# Nanobody mutations at the helix and loop surface of a four helix bundle protein

This site asks a binder to handle acidic, basic and greasy side chains in close quarters. Covering hydrophobic surface can help, but covering a charge without offering it a partner carries a cost. The target is a four helix bundle protein from Candidatus Curtissbacteria, possibly one domain of a longer chain, and the binder is a nanobody. All structures and binding outcomes here are computational predictions, and none has been measured.

Target sequence: MIYDVTDLDVYNRALKALNLVYRLEKQIPNSHYRLAIQLTSAAEGIPAHIAEGFAKRRSIKEWRRYLDIAMGSSDETITQARAINVLSDHFVKIDKNLCNQVTSEYKIISKQLNKLKNNWVDYYKKI

Starting nanobody: QVQLVESGGGLVQPGRSLRLSCAASGYSIMFARSAWYRQAPGKQRELVASITFLGDTDYADSVKGRFTISRDNGKNTVYLQMNSLKPEDTAVYYCNVGHNKYWGQGTQVTVSS

A model of the two together, with the target as the first chain:
Amino acid sequence: MIYDVTDLDVYNRALKALNLVYRLEKQIPNSHYRLAIQLTSAAEGIPAHIAEGFAKRRSIKEWRRYLDIAMGSSDETITQARAINVLSDHFVKIDKNLCNQVTSEYKIISKQLNKLKNNWVDYYKKI
Amino acid sequence: QVQLVESGGGLVQPGRSLRLSCAASGYSIMFARSAWYRQAPGKQRELVASITFLGDTDYADSVKGRFTISRDNGKNTVYLQMNSLKPEDTAVYYCNVGHNKYWGQGTQVTVSS
């Protein structure tokens, strides 16, 4: 039985992945601070949407809706990391390998969110 | 209550094999990360092997090719197959589920001639 959102693999992975995102954020020049904000907002949204959907999981439609929203935030994080990868052609401080690590990690997170959405069976039973 | 019960430890000679089992009750491992850790006397607890809920595995360099983590969702059980055991593998082995949330009491593995 799953009691807490912290019991879900993808939730913990999304939290740990923020370390990569904050490392990349620090490399973004002040002239492009909007990309830095967009990256971190999208990435931070993923565990938040999972937690909100989990709280509402008695409704399978609501749970799946929030998992879809989390997947959207994960895809946005990937797109922002790709934009920063392009920016790295103009700013040597931006590490292309770190951009690729972010992209790769959030592709895995998107796969985990999709699998969770499609295979969720409600093990919680109210008495 | 969530309980993790390890079994399969013991004293074996170098080069032999052991299979550790970790049976979970009160907790479903289906959507969780599962792992085995070990702690030798005087050393810090170290990750040995992990498996994601998708089935992706990862191993410490010292055990790659010799140890295999697996799970059976139907039996709610996590396994560690340990082949080609060395004296350096001597430790208490701990089952972990839920990203360091739930721990077993440990099972002793001793590899000695």
């Amino acid at each position: 039985m799953i009691y807490d959102v912290t019991d879900l693999d993808v939730y913990n992975r999304a939290l740990k992945a923020l370390n990569l995102v904050y490392r990349l954020e620090k490399q973004i020049p002040n002239s492009h601070y909007r990309l830095a904000i967009q990256l971190t907002s999208a990435a931070e949204g993923i565990p938040a949407h999972i937690a909100e959907g989990f709280a509402k999981r008695r409704s399978i439609k609501e749970w799946r809706r929030y998992l879809d929203i989390a997947m959207g935030s994960s895809d946005e994080t990937i797109t922002q990391a790709r934009a920063i990868n392009v920016l790295s052609d103009h700013f040597v401080k931006i590490d292309k390998n770190l951009c690729n690590q972010v992209t790769s990690e959030y592709k895995i997170i998107s796969k985990q969110l999709n699998k969770l959405k499609n295979n969720w069976v409600d093990y919680y039973k109210k008495i | 209550q969530v309980q993790l019960v390890e079994s399969g430890g013991g004293l074996v000679q170098p080069g032999r094999s052991l299979r550790l089992s970790c049976a979970a009750s009160g907790y479903s491992i289906m959507f969780a990360r599962s792992a085995w850790y070990r702690q030798a006397p005087g050393k810090q607890r170290e990750l040995v092997a992990s498996i994601t809920f998708l089935g992706d595995t990862d191993y410490a360099d010292s055990v790659k090719g010799r140890f295999t983590i697996s799970r059976d969702n139907g039996k709610n059980t996590v396994y560690l197959q340990m082949n080609s055991l060395k004296p350096e593998d001597t430790a208490v082995y701990y089952c972990n589920v839920g990203h360091n949330k739930y721990w077993g009491q440990g099972t002793q593995v001793t590899v000695s001639s």

Numbering is sequential along each chain and follows no antibody scheme. In the starting model, CDR1 lies against the target's Leu8, Trp120 and Tyr123, CDR2 covers its Gln112 and Lys115, and Lys101 of CDR3 pairs with its Asp4 and Asp7. Every mutation is in the nanobody, and each design is built on and compared with the best so far, called the working design.

## Phe53 to Leu

Changing Phe53 to Leu in CDR2 is predicted to weaken binding. Phenylalanine rests against the target's Asp9, Gln112, Lys115 and Leu116, with a backbone hydrogen bond to Asp9. The leucine variant cannot be placed reliably, so any reason is an inference: a smaller, branched side chain may not cover the same surface. The starting sequence remains the working design.

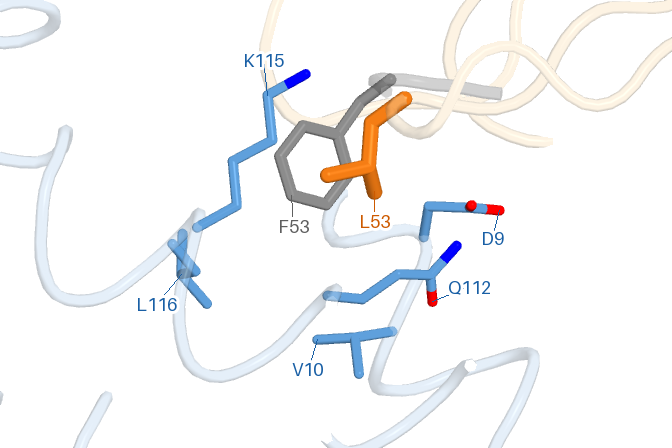
Phe53 to Leu, with the old side chain in gray, the new one in orange, and target Asp9, Gln112, Lys115 and Leu116 in blue. The close-ups each come from a single predicted structure, whose polar contacts are dashed; the text goes by what most predictions agree on, which may be fewer bonds.

## Phe31 to Pro and Gly98 to Ala

Phe31 to Pro in CDR1, together with Gly98 to Ala in CDR3, ranks higher. Proline gives up the phenylalanine's contacts with target Leu116, Asn119 and Tyr123, but keeps Leu8, Trp120 and the backbone-to-backbone hydrogen bond with Asp9. Where glycine only grazes target Thr6, alanine sits against Asp7.

Elsewhere, the nanobody's Tyr27, Ser28 and Tyr102 gain contact with target Tyr3, Tyr123 and Asp7, respectively. Both new residues restrict backbone motion and may steady their loops, though their contributions cannot be separated. Both enter the working design.

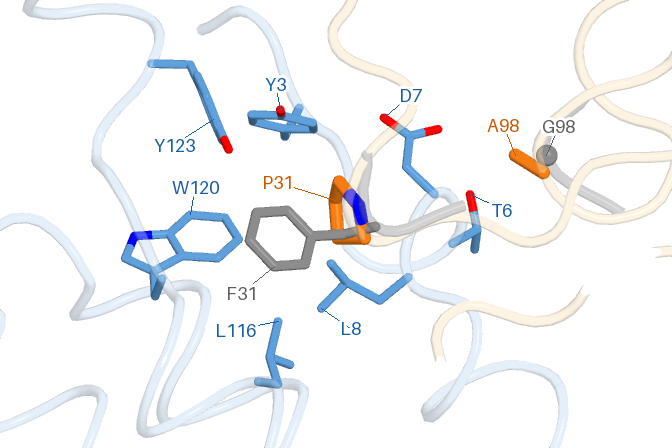
Phe31 to Pro and Gly98 to Ala, with target Thr6, Asp7, Leu8, Trp120 and Tyr123.

## Pro31 to Asn and Leu54 to Arg

The calculation strongly disfavors Pro31 to Asn combined with Leu54 to Arg in CDR2, and finds no dependable binding mode. Proline had touched target Leu8 and Trp120, and leucine had lain along Lys111, Gln112 and Lys115. A polar amide may suit the first patch poorly, and arginine could be repelled by the lysines of the second. Either might be responsible, and neither is kept.

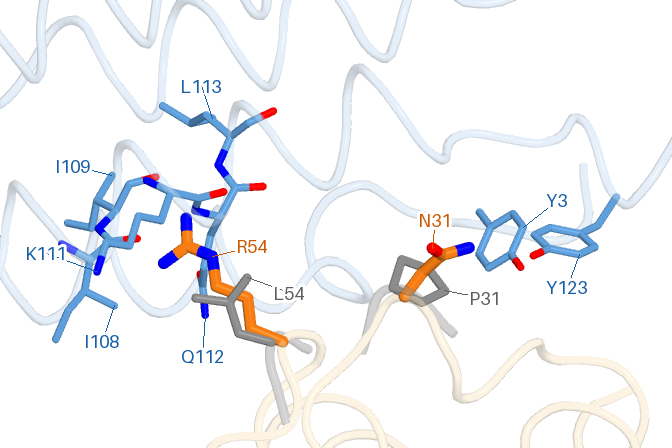
Pro31 to Asn and Leu54 to Arg, laid onto the earlier design's pose, with target Ile108, Lys111, Gln112 and Tyr123.

## Met30 to Glu

With Met30 to Glu in CDR1, predicted affinity is much higher. Methionine only brushes target Asn119 and Tyr123. Glutamate forms a salt bridge with Lys115 and both hydrogen bonds to and leans on Tyr123, so a nearly idle side chain becomes a partner for a charge and a hydroxyl. That probably accounts for the gain.

The nanobody's Pro31 and Phe53 also reach target Tyr123 as its Ser28 lets go, and its Tyr27 hydrogen bonds to the backbone of target Asp7. Glu30 is carried forward.

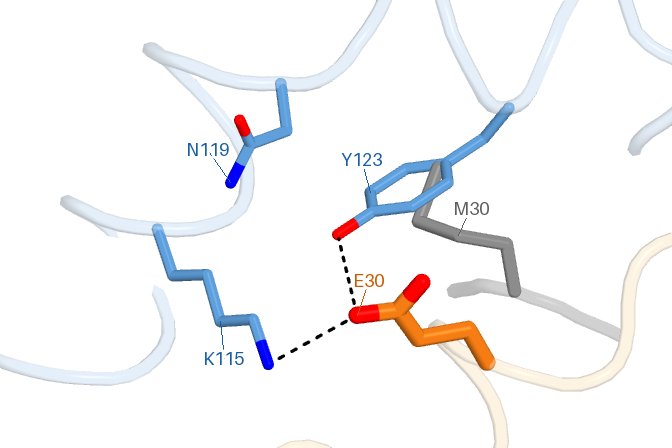
Met30 to Glu, with target Lys115, Asn119 and Tyr123.

## Pro31 to Ile

Pro31 to Ile ranks far lower. In the working design, proline now nestles against target Ile2 and Tyr123 while keeping its backbone bond to Asp9. Isoleucine is also nonpolar, yet yields no trustworthy complex. This suggests that the shape proline gives the loop matters more than hydrophobicity alone, and proline stays.

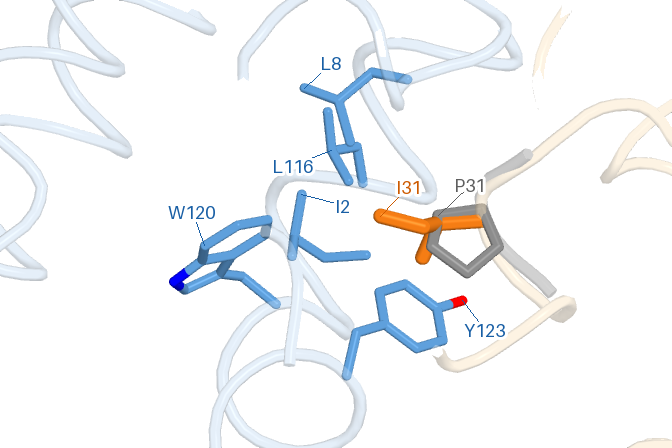
Pro31 to Ile, laid onto the earlier design's pose, with target Ile2, Leu8, Trp120 and Tyr123.

## Leu54 to Phe

Leu54 to Phe is predicted to weaken binding greatly, and leaves the nanobody's placement uncertain. Leucine lies along target Lys111, Gln112 and Lys115, whose side chains have nonpolar stems beneath polar tips. A rigid ring may fit among them less well, although no reliable contacts are available to show it. Leu54 is retained.

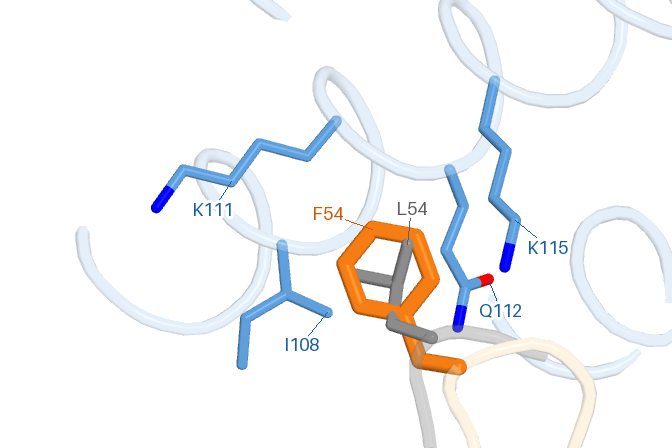
Leu54 to Phe, with target Ile108, Lys111, Gln112 and Lys115.

## Phe53 to Leu alongside Glu30

Phe53 to Leu, made this time in the current working design, is computed to be very unfavorable. Leucine keeps the contacts with target Asp9, Gln112 and Lys115, but loses Leu116, Tyr123 and a backbone hydrogen bond to Lys115. The nanobody's Glu30 also loses its salt bridge to target Lys115 and its hydrogen bond to Tyr123. The ring therefore seems both to cover surface and to support the neighboring polar contacts. Phe53 stays.

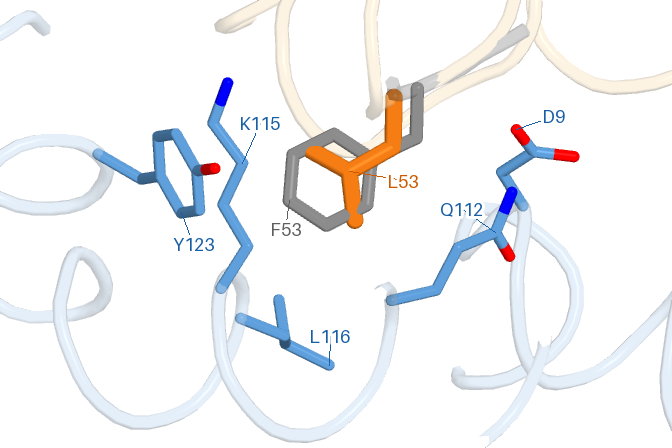
Phe53 to Leu, with target Asp9, Gln112, Lys115, Leu116 and Tyr123.

## Pro31 to Met

Predicted affinity drops sharply with Pro31 to Met. The model offers no credible arrangement to replace proline's contacts with target Ile2, Tyr123 and the Asp9 backbone. Methionine is unbranched and adaptable, but it cannot constrain the main chain as proline does, which may be what this position needs. The working design is unchanged.

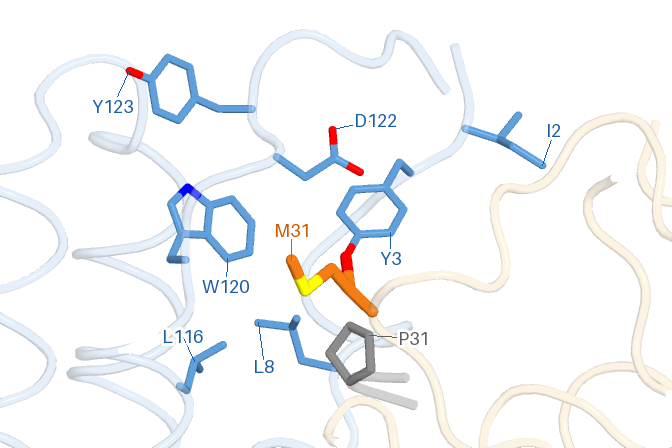
Pro31 to Met, with target Ile2, Leu8, Leu116, Trp120 and Tyr123.

## Arg33 to His and Phe53 to Ala

Arg33 to His in CDR1, paired with Phe53 to Ala, ranks much lower. Histidine touches target Asp9, as arginine does. Alanine preserves the backbone hydrogen bonds to Asp9 and Lys115, but no longer rests on Gln112, Lys115, Leu116 or Tyr123.

Glu30 again loses its bonds to target Lys115 and Tyr123, turning to Asn119, and the nanobody's framework Arg71 comes close to the like-charged Lys115. A new backbone bond from its Ser28 to target Met1 does not compensate. The pattern points toward the missing ring, though the two mutations are not separated here. Both are dropped.

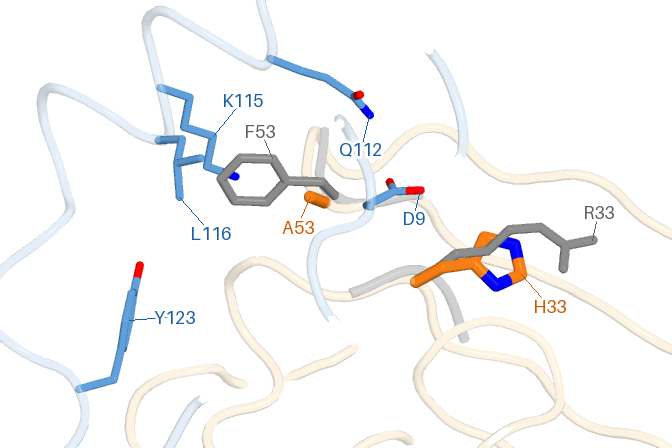
Phe53 to Ala and Arg33 to His, with target Asp9, Gln112, Lys115, Leu116 and Tyr123.

## Phe53 to Asn and Tyr102 to Phe

Together, Phe53 to Asn and Tyr102 to Phe in CDR3 are heavily disfavored by the calculation, which settles on no clear pose. Asparagine puts a small polar group where the ring had reached target Leu116 and Tyr123. Phenylalanine lacks the hydroxyl of Tyr102, which hydrogen bonds to target Asp7. Either loss could matter, and the working design stands.

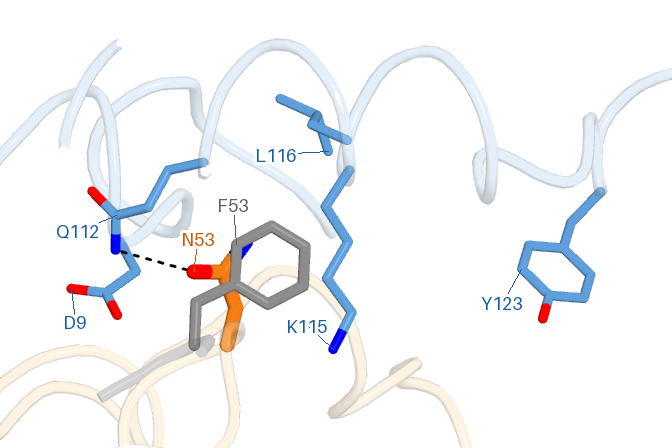
Phe53 to Asn, with target Asp9, Gln112, Lys115, Leu116 and Tyr123.

## Ser28 to Pro and Pro31 to Phe

Ser28 to Pro with Pro31 to Phe, both in CDR1, is predicted to weaken binding substantially, and the complex is poorly defined. Serine had only skimmed target Met1, Ile2 and Tyr123, while Pro31 had sat against the latter two. Phe31 is accommodated in the starting model, so its size alone is no explanation. It may conflict with the loop as since altered, but the cause is unresolved. The pair is discarded.

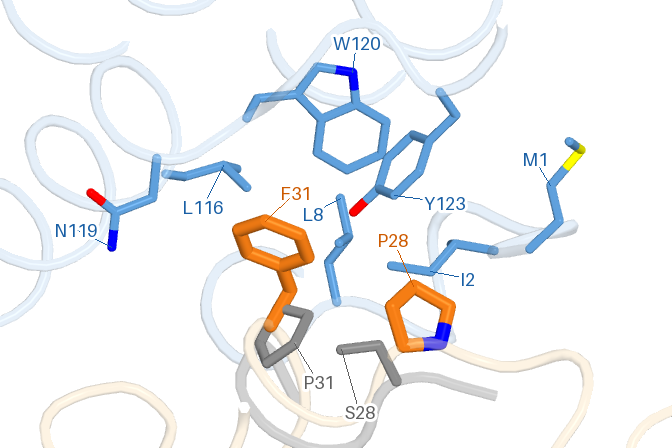
Pro31 to Phe and Ser28 to Pro, with target Met1, Ile2, Leu8, Trp120 and Tyr123.

## Glu30 to Arg and Thr52 to Asn

Predicted affinity is far lower for Glu30 to Arg with Thr52 to Asn in CDR2, and no convincing pose emerges. Arginine puts a positive charge where glutamate had paired with target Lys115, whereas threonine had made only marginal contact with Asp9, Arg13 and Gln112. Charge reversal is the likelier cause, though it is not isolated. Glu30 and Thr52 remain.

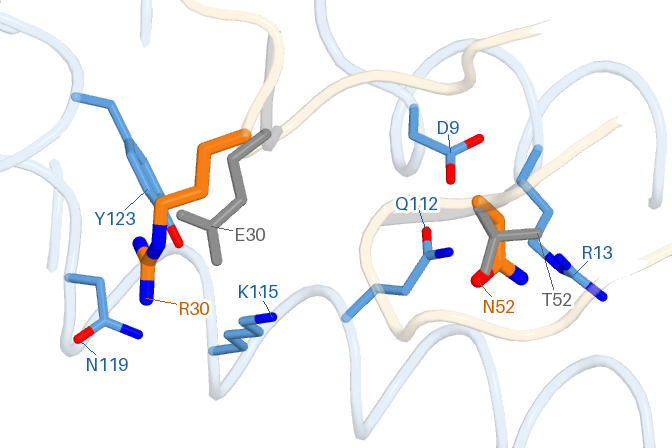
Glu30 to Arg and Thr52 to Asn, laid onto the earlier design's pose, with target Asp9, Arg13, Lys115 and Tyr123.

## Leu54 to Thr and Lys101 to Thr

Leu54 to Thr plus Lys101 to Thr is computed to be highly unfavorable, with no reliable placement on the target. Threonine is shorter than the leucine that spans target Lys111, Gln112 and Lys115. At position 101 it cannot reproduce the lysine's salt bridges to target Asp4 and Asp7, and the hydrogen bond to Thr6 is also at risk. The two costs cannot be told apart, and neither mutation is adopted.

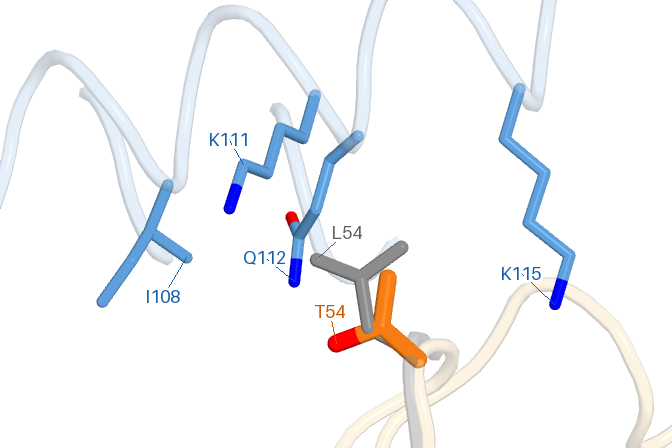
Leu54 to Thr, laid onto the earlier design's pose, with target Ile108, Lys111, Gln112 and Lys115.

## Ser28 to Pro and His99 to Asn

Ser28 to Pro, now with His99 to Asn in CDR3, is predicted to strengthen binding. Proline turns the serine's glancing contacts into nonpolar packing against target Ile2, Tyr123 and Ile127. Asparagine stays against target Asn12 but lacks the histidine's hydrogen bond to Asp9.

The nanobody's Val2, Gly26 and Tyr27 release target Tyr3, and its Arg71 approaches target Lys115. The added packing may outweigh these costs, though the credit belongs to the pair, and both join the working design. Since Pro28 is tolerated here, Phe31 looks the more doubtful half of their earlier combination.

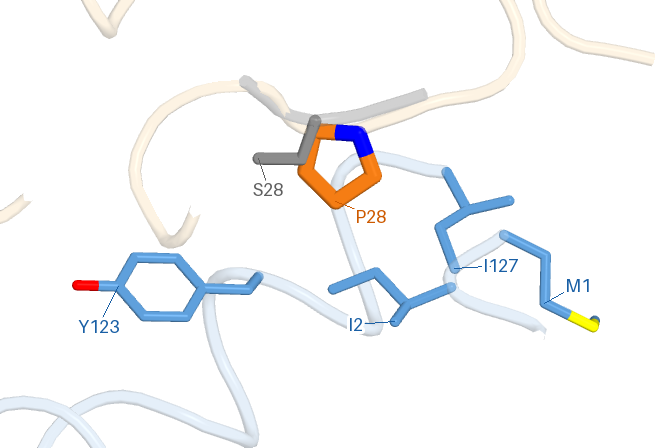
Ser28 to Pro, with target Met1, Ile2, Tyr123 and Ile127.

## Arg33 to His

On its own, Arg33 to His leaves predicted affinity about the same. Both residues rest against target Asp9, and the nanobody's Asn99 gains a hydrogen bond to target Asn12 with no evident benefit. Arginine's charge seems dispensable, which supports attributing the earlier double mutant's decline to Ala53, albeit in a different background. Arg33 is kept.

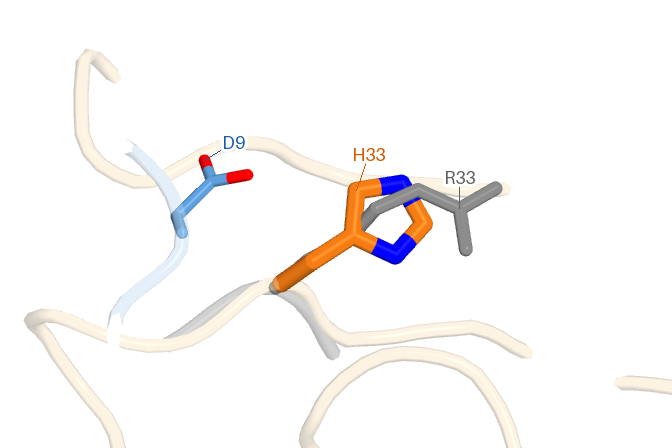
Arg33 to His, with target Asp9.

## Pro28 to Leu

Pro28 to Leu ranks about level with the working design. Leucine keeps target Tyr123 and exchanges Ile2 and Ile127 for Lys126, while the nanobody's Val2, Gly26 and Tyr27 recover their contacts with target Tyr3. The gains and losses appear to balance, so this position does not seem to require proline. With no advantage to switching, Pro28 stays.

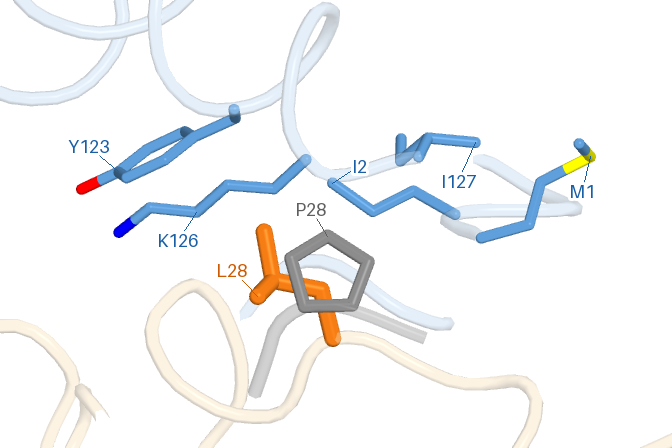
Pro28 to Leu, with target Ile2, Tyr123, Lys126 and Ile127.

## Gly26 to Ser

The calculation favors Gly26 to Ser in CDR1. Both residues make the same backbone-to-backbone hydrogen bond with target Met1. The nanobody's Asn99 gains a hydrogen bond to target Asn12, but that also appears with His33 to no effect, so the contacts do not explain the result. Serine may simply make the loop less flexible. It is carried forward.

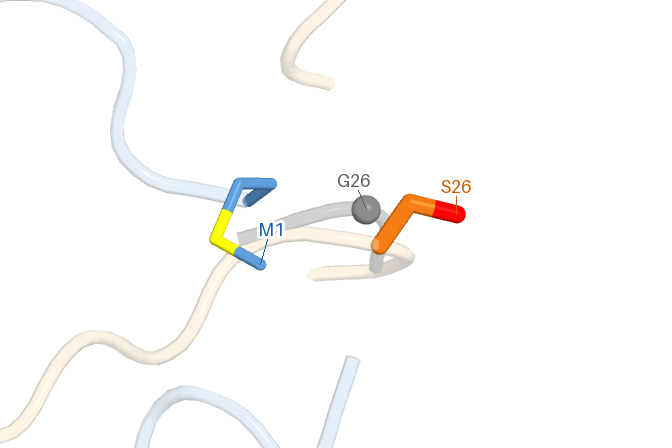
Gly26 to Ser, with target Met1.

## What the target wants from a binder

The best design carries Gly26 to Ser, Ser28 to Pro, Met30 to Glu, Phe31 to Pro, Gly98 to Ala and His99 to Asn. It ranks far above the start, and its interface is predicted with confidence.

Final nanobody: QVQLVESGGGLVQPGRSLRLSCAASSYPIEPARSAWYRQAPGKQRELVASITFLGDTDYADSVKGRFTISRDNGKNTVYLQMNSLKPEDTAVYYCNVANNKYWGQGTQVTVSS

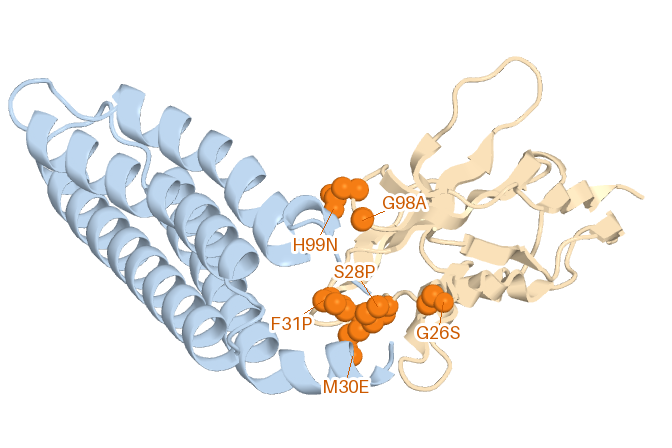
The final complex, with the target in pale blue, the nanobody in pale orange, and side chains that differ from the start as orange spheres.

The predictions favor an interface centered on target Lys115 and Tyr123. Nanobody position 30 is best served by an acid that engages both, and position 53 by a phenylalanine that covers Gln112 and Leu116 and appears to support that pairing. Proline is preferred at 31, where the backbone meets target Asp9, and leucine at 54, along the stems of target Lys111 and Lys115.

In CDR3, the models retain a positive Lys101 for target Asp4 and Asp7 and a hydrogen-bonding Tyr102 for Asp7, though neither is tested alone. Ala98 and Asn99 are favored only as members of pairs. There is more latitude at 28, which accepts proline or leucine, and at 33, which accepts arginine or histidine, while serine is preferred to glycine at 26.

The calculations argue against shrinking Phe53, replacing Pro31 in the settled loop, or putting phenylalanine at 54. Less directly, they also warn against adding positive charge at 30 or 54, beside the target's lysines.